User: The target is a Methylosinus toxin of the RelE/ParE family, from a type II toxin-antitoxin system.

Target sequence: MRKLVYRLAANRDLKDIADFIGETSGDLDAGLAVADRFRAQCAKLAASPILLGRPREELSPGLRGYLFRDYIIFFRCTDERLEIVNILHSRRDLAATLDSSDGSP

Starting minibinder, 70 residues: MERRELIREYERIVRRFEEFFERVERLSESLPPDSPPRRRLDEIMNVIFPRTIREYFAYKRELRELRRAQ

Structure prediction before any mutation:
């Protein structure tokens, strides 16, 4: 089981998601709840014995992406840790998304 | 304390949280990727960030309520 760690950029992304949802819904607690759901999903990725997500080598060596709730959780993985790099809205990077038929096995 | 003064106090508190998030991010970006100091900073923030963001939102909620009453 891998140790889950977040880069600061990923923690910022979670805050931004919470801010966005809280502001647009008019319910700040809803924004926090969404951020908590993302944290729970990241924990599942780290606990999974199967390496989930799709390779995204075209963006960065060793990078993988996992689609969750219209966001992509970008992470890197070693035998002992799973590092969350960013959590970005899937439509935010349309060029990479459109080009991302990555031949996942 | 007058309501306008209370609003200013809550604004200062919220701004301090925002400055904290920005400061920590700048520190992280100034450190080499995968370096021990950067990993240590990330580990510290992994522990405290979920609680810190909840506190930040609690103050934002109060500030929004105070402004709405105005």
């Amino acid at each position: 089981m891998r140790k889950l760690v977040y880069r600061l950029a990923a923690n910022r992304d979670l805050k931004d998601i919470a801010d966005f949802i809280g502001e647009t819904s008019g319910d700040l607690d809803a924004g926090l709840a969404v951020a908590d759901r993302f944290r729970a999903q990241c924990a599942k990725l780290a606990a999974s014995p199967i390496l989930l997500g799709r390779p995204r080598e075209e963006l960065s060596p060793g990078l993988r992406g996992y689609l969750f709730r219209d966001y992509i959780i970008f992470f890197r993985c070693t035998d002992e840790r799973l590092e969350i790099v960013n959590i970005l809205h899937s439509r935010r990077d349309l060029a990479a998304t459109l080009d991302s038929s990555d031949g996942s096995p | 304390m007058e309501r306008r003064e209370l609003i200013r106090e809550y604004e200062r508190i919220v701004r301090r949280f925002e400055e904290f998030f920005e400061r920590v991010e700048r520190l992280s970006e100034s450190l080499p990727p995968d370096s021990p100091p950067r990993r240590r900073l990330d580990e510290i923030m992994n522990v405290i960030f979920p609680r810190t963001i909840r506190e930040y939102f609690a103050y934002k909620r109060e500030l929004r309520e105070l402004r709405r009453a105005q």

Where is the site?

Advisor: It spans the target's N-terminal strand and the helices that follow, roughly V5 to R39, with E83 on another strand. Two binder helices lie against it. All structures and binding outcomes here are computed predictions, not measurements.

User: The first step edits the binder's second helix with Y56->W. Should it bind worse than the starting design, our incumbent?

Advisor: No, it is predicted to bind better. Y56 rests against target K15, while W56 also reaches D19, so the broader ring probably covers more of that helix. Binder D42 also gains a hydrogen bond to the backbone of target L8. This becomes the incumbent.

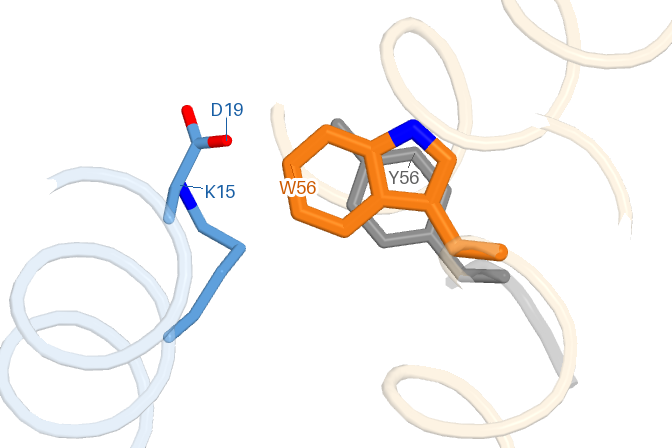
Y56->W near target K15 and D19, with the old side chain gray, the new one orange and target residues blue. These views use one predicted model apiece and draw its polar contacts as dashes; the text follows the consensus of the predictions, so the two can differ.

User: What is the expected effect of F49->M, on the same helix?

Advisor: Essentially none is expected, so the incumbent stays. F49 touches target L8, N11 and K15, whereas methionine keeps only N11. The contacts don't explain why that loss costs so little.

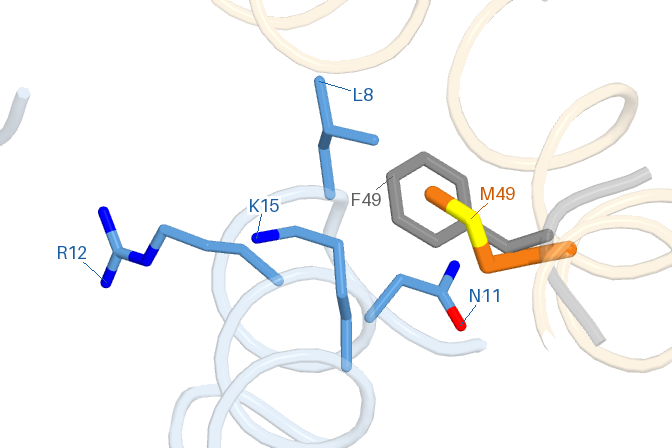
F49->M near target L8, N11, R12 and K15.

User: Is F21->Y with R61->V likely to gain or lose affinity?

Advisor: It is likely to lose a great deal. In the incumbent, F21 on the first helix leans on target K15, and R61 on the second forms a salt bridge with target D29. Valine cannot make that bridge, but the variant has no reliable placement, and either edit could be responsible. Neither is kept.

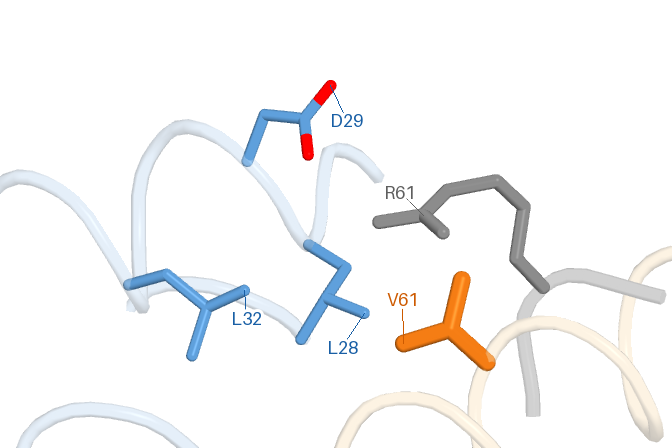
R61->V near target L28, D29 and L32.

User: Does E25->L with D42->K weaken binding?

Advisor: No, predicted binding looks unaffected, and the incumbent stands. On the first helix, L25 gives up the salt bridge to target R12 but touches L8 and R12. On the second, K42 trades target R7 and the L8 backbone hydrogen bond for V5, Y6 and a salt bridge with E83, though it sits near the like-charged R81. Gains and losses may cancel.

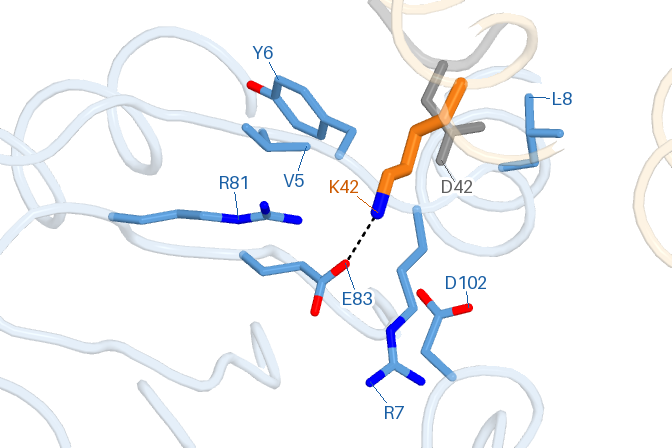
D42->K near target V5, Y6, R7, L8, R81 and E83.

User: Would E43->R with R54->M outcompete the incumbent?

Advisor: No, it is predicted to lose badly, and is dropped. In the incumbent's second helix, E43 pairs with target R81, while R54 pairs with D36 and lies against L32. Reversing one charge and removing the other would plausibly undo both salt bridges, but the variant's position is too uncertain to apportion blame.

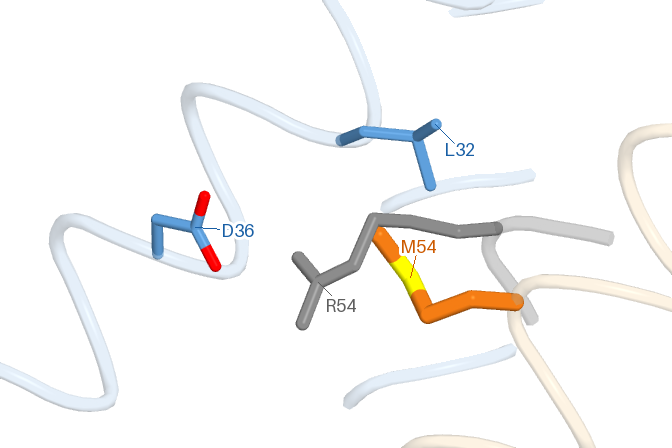
R54->M near target L32 and D36.

User: Should N46->V with R54->H bind worse than the incumbent?

Advisor: Yes, far worse by prediction, so neither edit stays. N46, on the second helix, hydrogen-bonds to target N11 and the Y6 backbone; valine has no polar group for this and merely touches V5 and Y6. H54 reduces the D36 salt bridge to a hydrogen bond. The binder also shifts, separating its F21 from target K15 and its V24 from L8. Either edit might drive that.

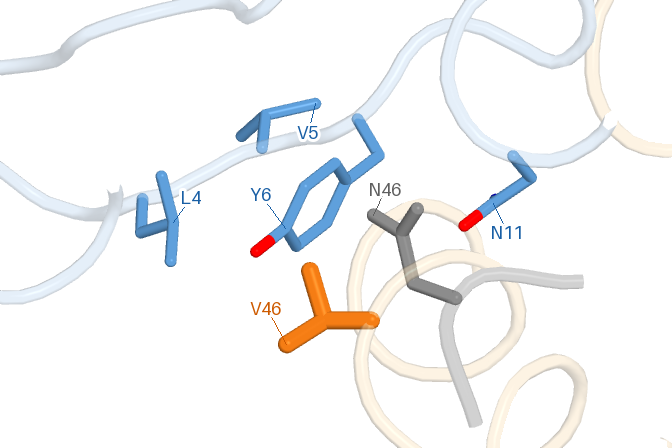
N46->V near target V5, Y6 and N11.

User: What effect is expected from P50->A?

Advisor: It is expected to diminish binding sharply, so proline stays. P50 sits within the second helix, against target R39, and with alanine no dependable complex emerges. Proline may supply a snug surface or a helix bend that positions its neighbors.

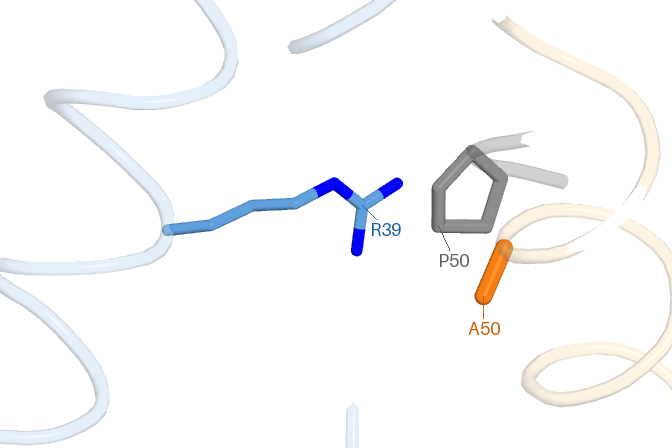
P50->A near target R39.

User: Is E25->Y with S28->Q, both on the first helix, likely to gain or lose affinity?

Advisor: It is likely to lose affinity, and the incumbent remains. Y25 spreads over target L8, R12 and K15 without the R12 salt bridge, while Q28 touches L8 as serine does. The leucine variant tolerates losing that bridge, so added bulk at either position may be the problem.

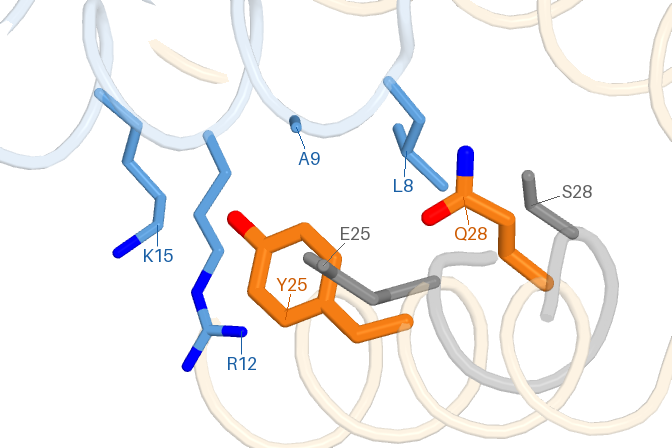
E25->Y and S28->Q near target L8, R12 and K15.

User: Does F49->Y with E65->K weaken binding?

Advisor: No, it strengthens predicted binding, and both edits enter the incumbent. Y49 keeps target L8, N11 and K15 and adds R12, although binder R54 leaves target L32. A hydroxyl-bearing ring plausibly suits this partly polar patch. Position 65, late in the second helix, has no lasting target contact with either residue, but its charge could still contribute.

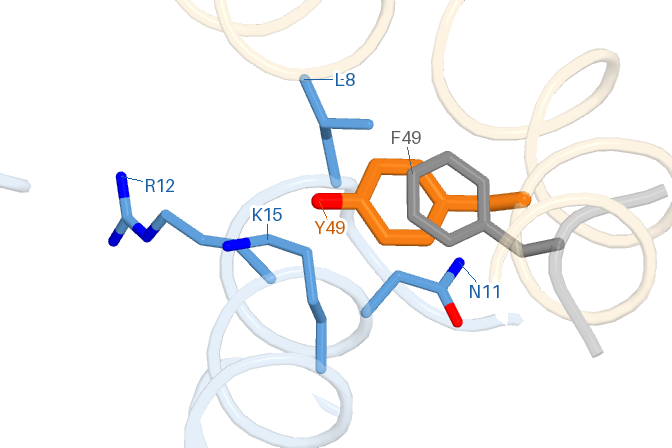
F49->Y near target L8, N11, R12 and K15.

User: Would F57->I outcompete the incumbent?

Advisor: No, it is predicted to fall far behind, so phenylalanine stays. From the second helix, F57 nestles among target A18, D19, L28 and L32. Isoleucine reaches only L28, and the binder shifts, pulling its F21 off target K15. The ring seems to fill a largely hydrophobic hollow that a smaller, branched side chain cannot span.

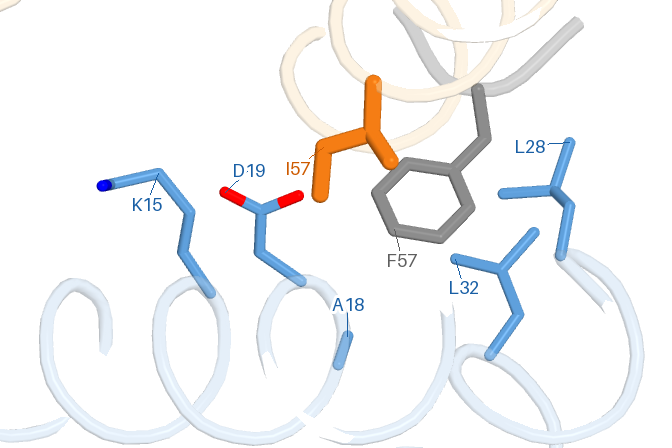
F57->I near target A18, D19, L28 and L32.

User: Should N46->Q with I53->V bind worse than the incumbent?

Advisor: No, it should bind better in the prediction, and both edits carry forward. Q46 preserves the contact and backbone hydrogen bond with target Y6, and its longer side chain also reaches V5. V53, further along that helix, meets target K15 as isoleucine does. The extra reach may help, but neither edit is tested alone.

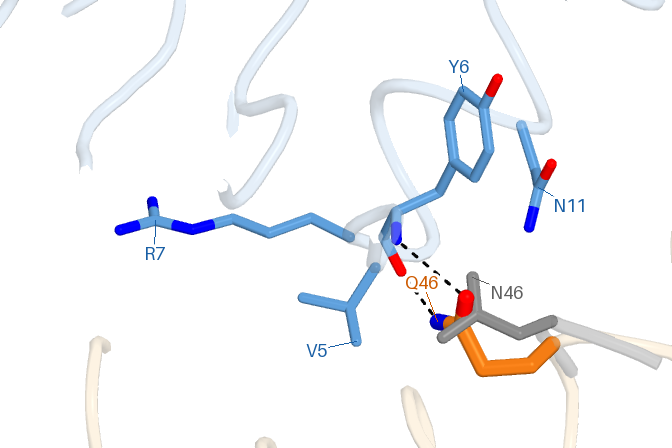
N46->Q near target V5, Y6, R7 and N11.

User: What is the expected effect of S28->A with W56->F?

Advisor: Binding is expected to diminish, so both are discarded. A28 still touches target L8. W56 covers target K15 and D19, whereas F56 only grazes D19, and binder K60 loses target L28 and its E23 salt bridge. The smaller ring is the likelier cause, given tryptophan's earlier advantage over tyrosine.

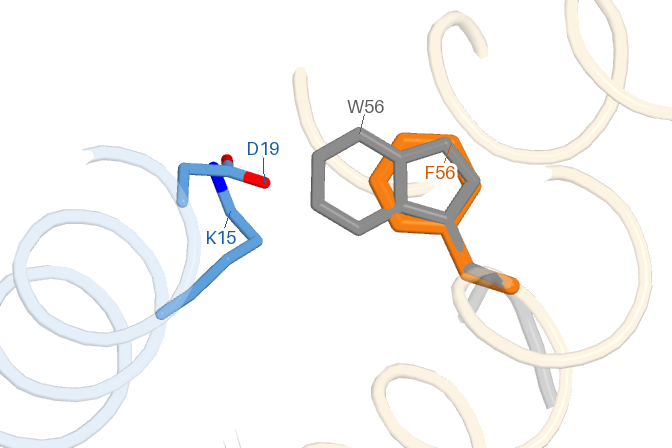
W56->F near target K15 and D19.

User: Is Y49->N with F57->I likely to gain or lose affinity?

Advisor: It is likely to lose heavily, leaving the incumbent in place. The edits remove the ring over target L8, N11, R12 and K15 and the ring between A18, L28 and L32, and no trustworthy arrangement results. F57->I is already very damaging alone, so this says little about asparagine.

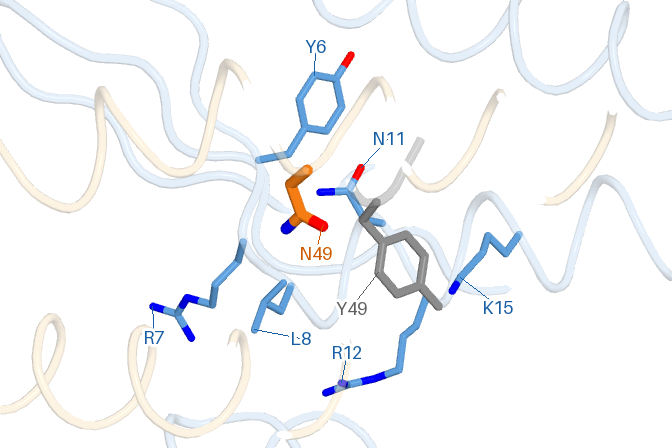
Y49->N near target L8, N11, R12 and K15.

User: Does E25->D with P50->D weaken binding?

Advisor: Yes, greatly, according to the prediction, and neither is adopted. In this incumbent, E25 touches target L8 and R12 and forms a salt bridge with K15; the shorter aspartate keeps only L8. D50 gains a salt bridge with target R39, yet that does not rescue the pair. Losing proline may matter, as with alanine, though D25 could share the blame.

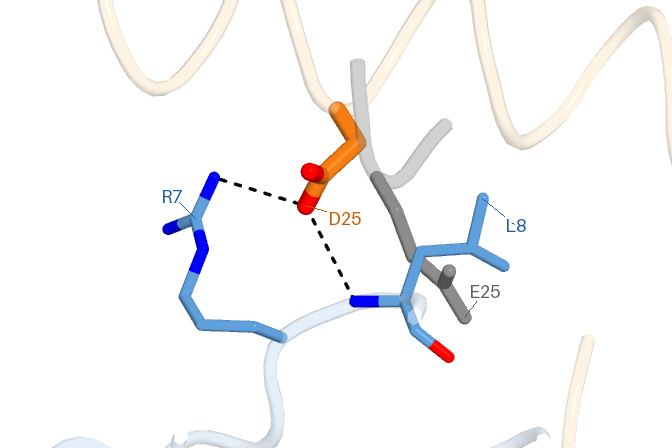
E25->D near target R7 and L8, with the old binder laid onto the new pose.

User: Would D42->W outcompete the incumbent?

Advisor: Plausibly not; they look evenly matched in the prediction, so aspartate stays. W42 lies against target R7 and L8, giving up the L8 backbone hydrogen bond but removing a negative charge near target E83. Salt bridges from binder E29 to target R12 and binder D34 to target R7 also disappear. The new packing may just offset the losses.

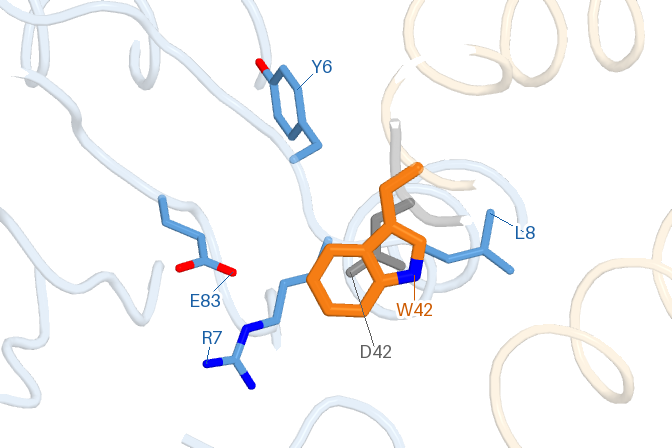
D42->W near target Y6, R7, L8 and E83.

User: Should F21->Q bind worse than the incumbent?

Advisor: Yes, it is predicted to bind far worse, and is rejected. F21 lies against target K15, and the glutamine variant finds no convincing position. The ring may cover the lysine's hydrocarbon stem or brace the binder's helices. The earlier tyrosine variant also fares badly, though it includes a second edit.

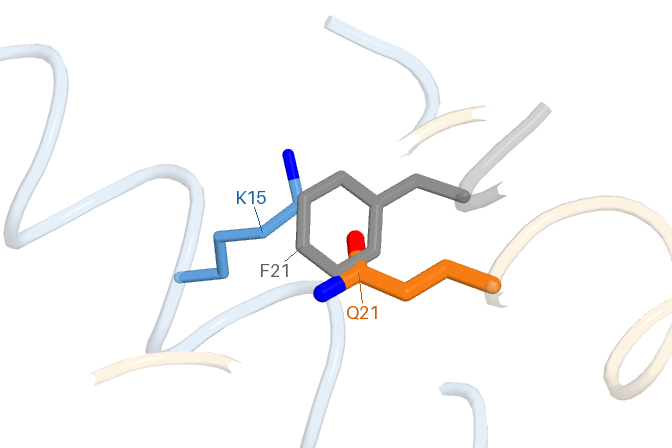
F21->Q near target K15.

User: Which design is best overall, and what does this target want?

Advisor: The best carries Y56->W, F49->Y, E65->K, N46->Q and I53->V. It is predicted to bind far better than the start, with a confidently modelled interface.

Final sequence: MERRELIREYERIVRRFEEFFERVERLSESLPPDSPPRRRLDEIMQVIYPRTVREWFAYKRELRKLRRAQ

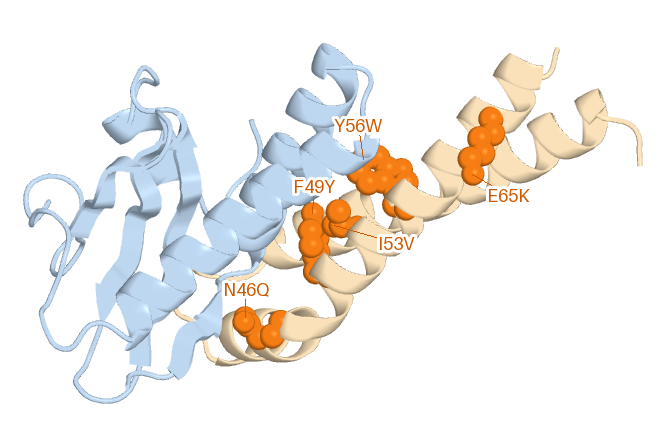
The whole final complex, with the target pale blue, the binder pale orange and side chains that differ from the start as orange spheres.

The predictions favor binder rings along the target's helices: F21 against K15, W56 over K15 and D19, and F57 among A18, L28 and L32. They also favor keeping P50 against target R39. With less certainty, because the edits come in pairs, they favor Y49 beside target R12, Q46 hydrogen-bonding to the Y6 backbone, and V53 against K15.

Binder R54, K60, R61 and R64 complement the acidic target residues D36, D19, D29 and E23, although none is tested alone. Position 42 tolerates quite different side chains, and methionine can replace phenylalanine at 49. The edits to avoid are smaller side chains at 56 or 57, glutamine at 21 and replacement of P50; variants that give up R54 also fare poorly in the predictions.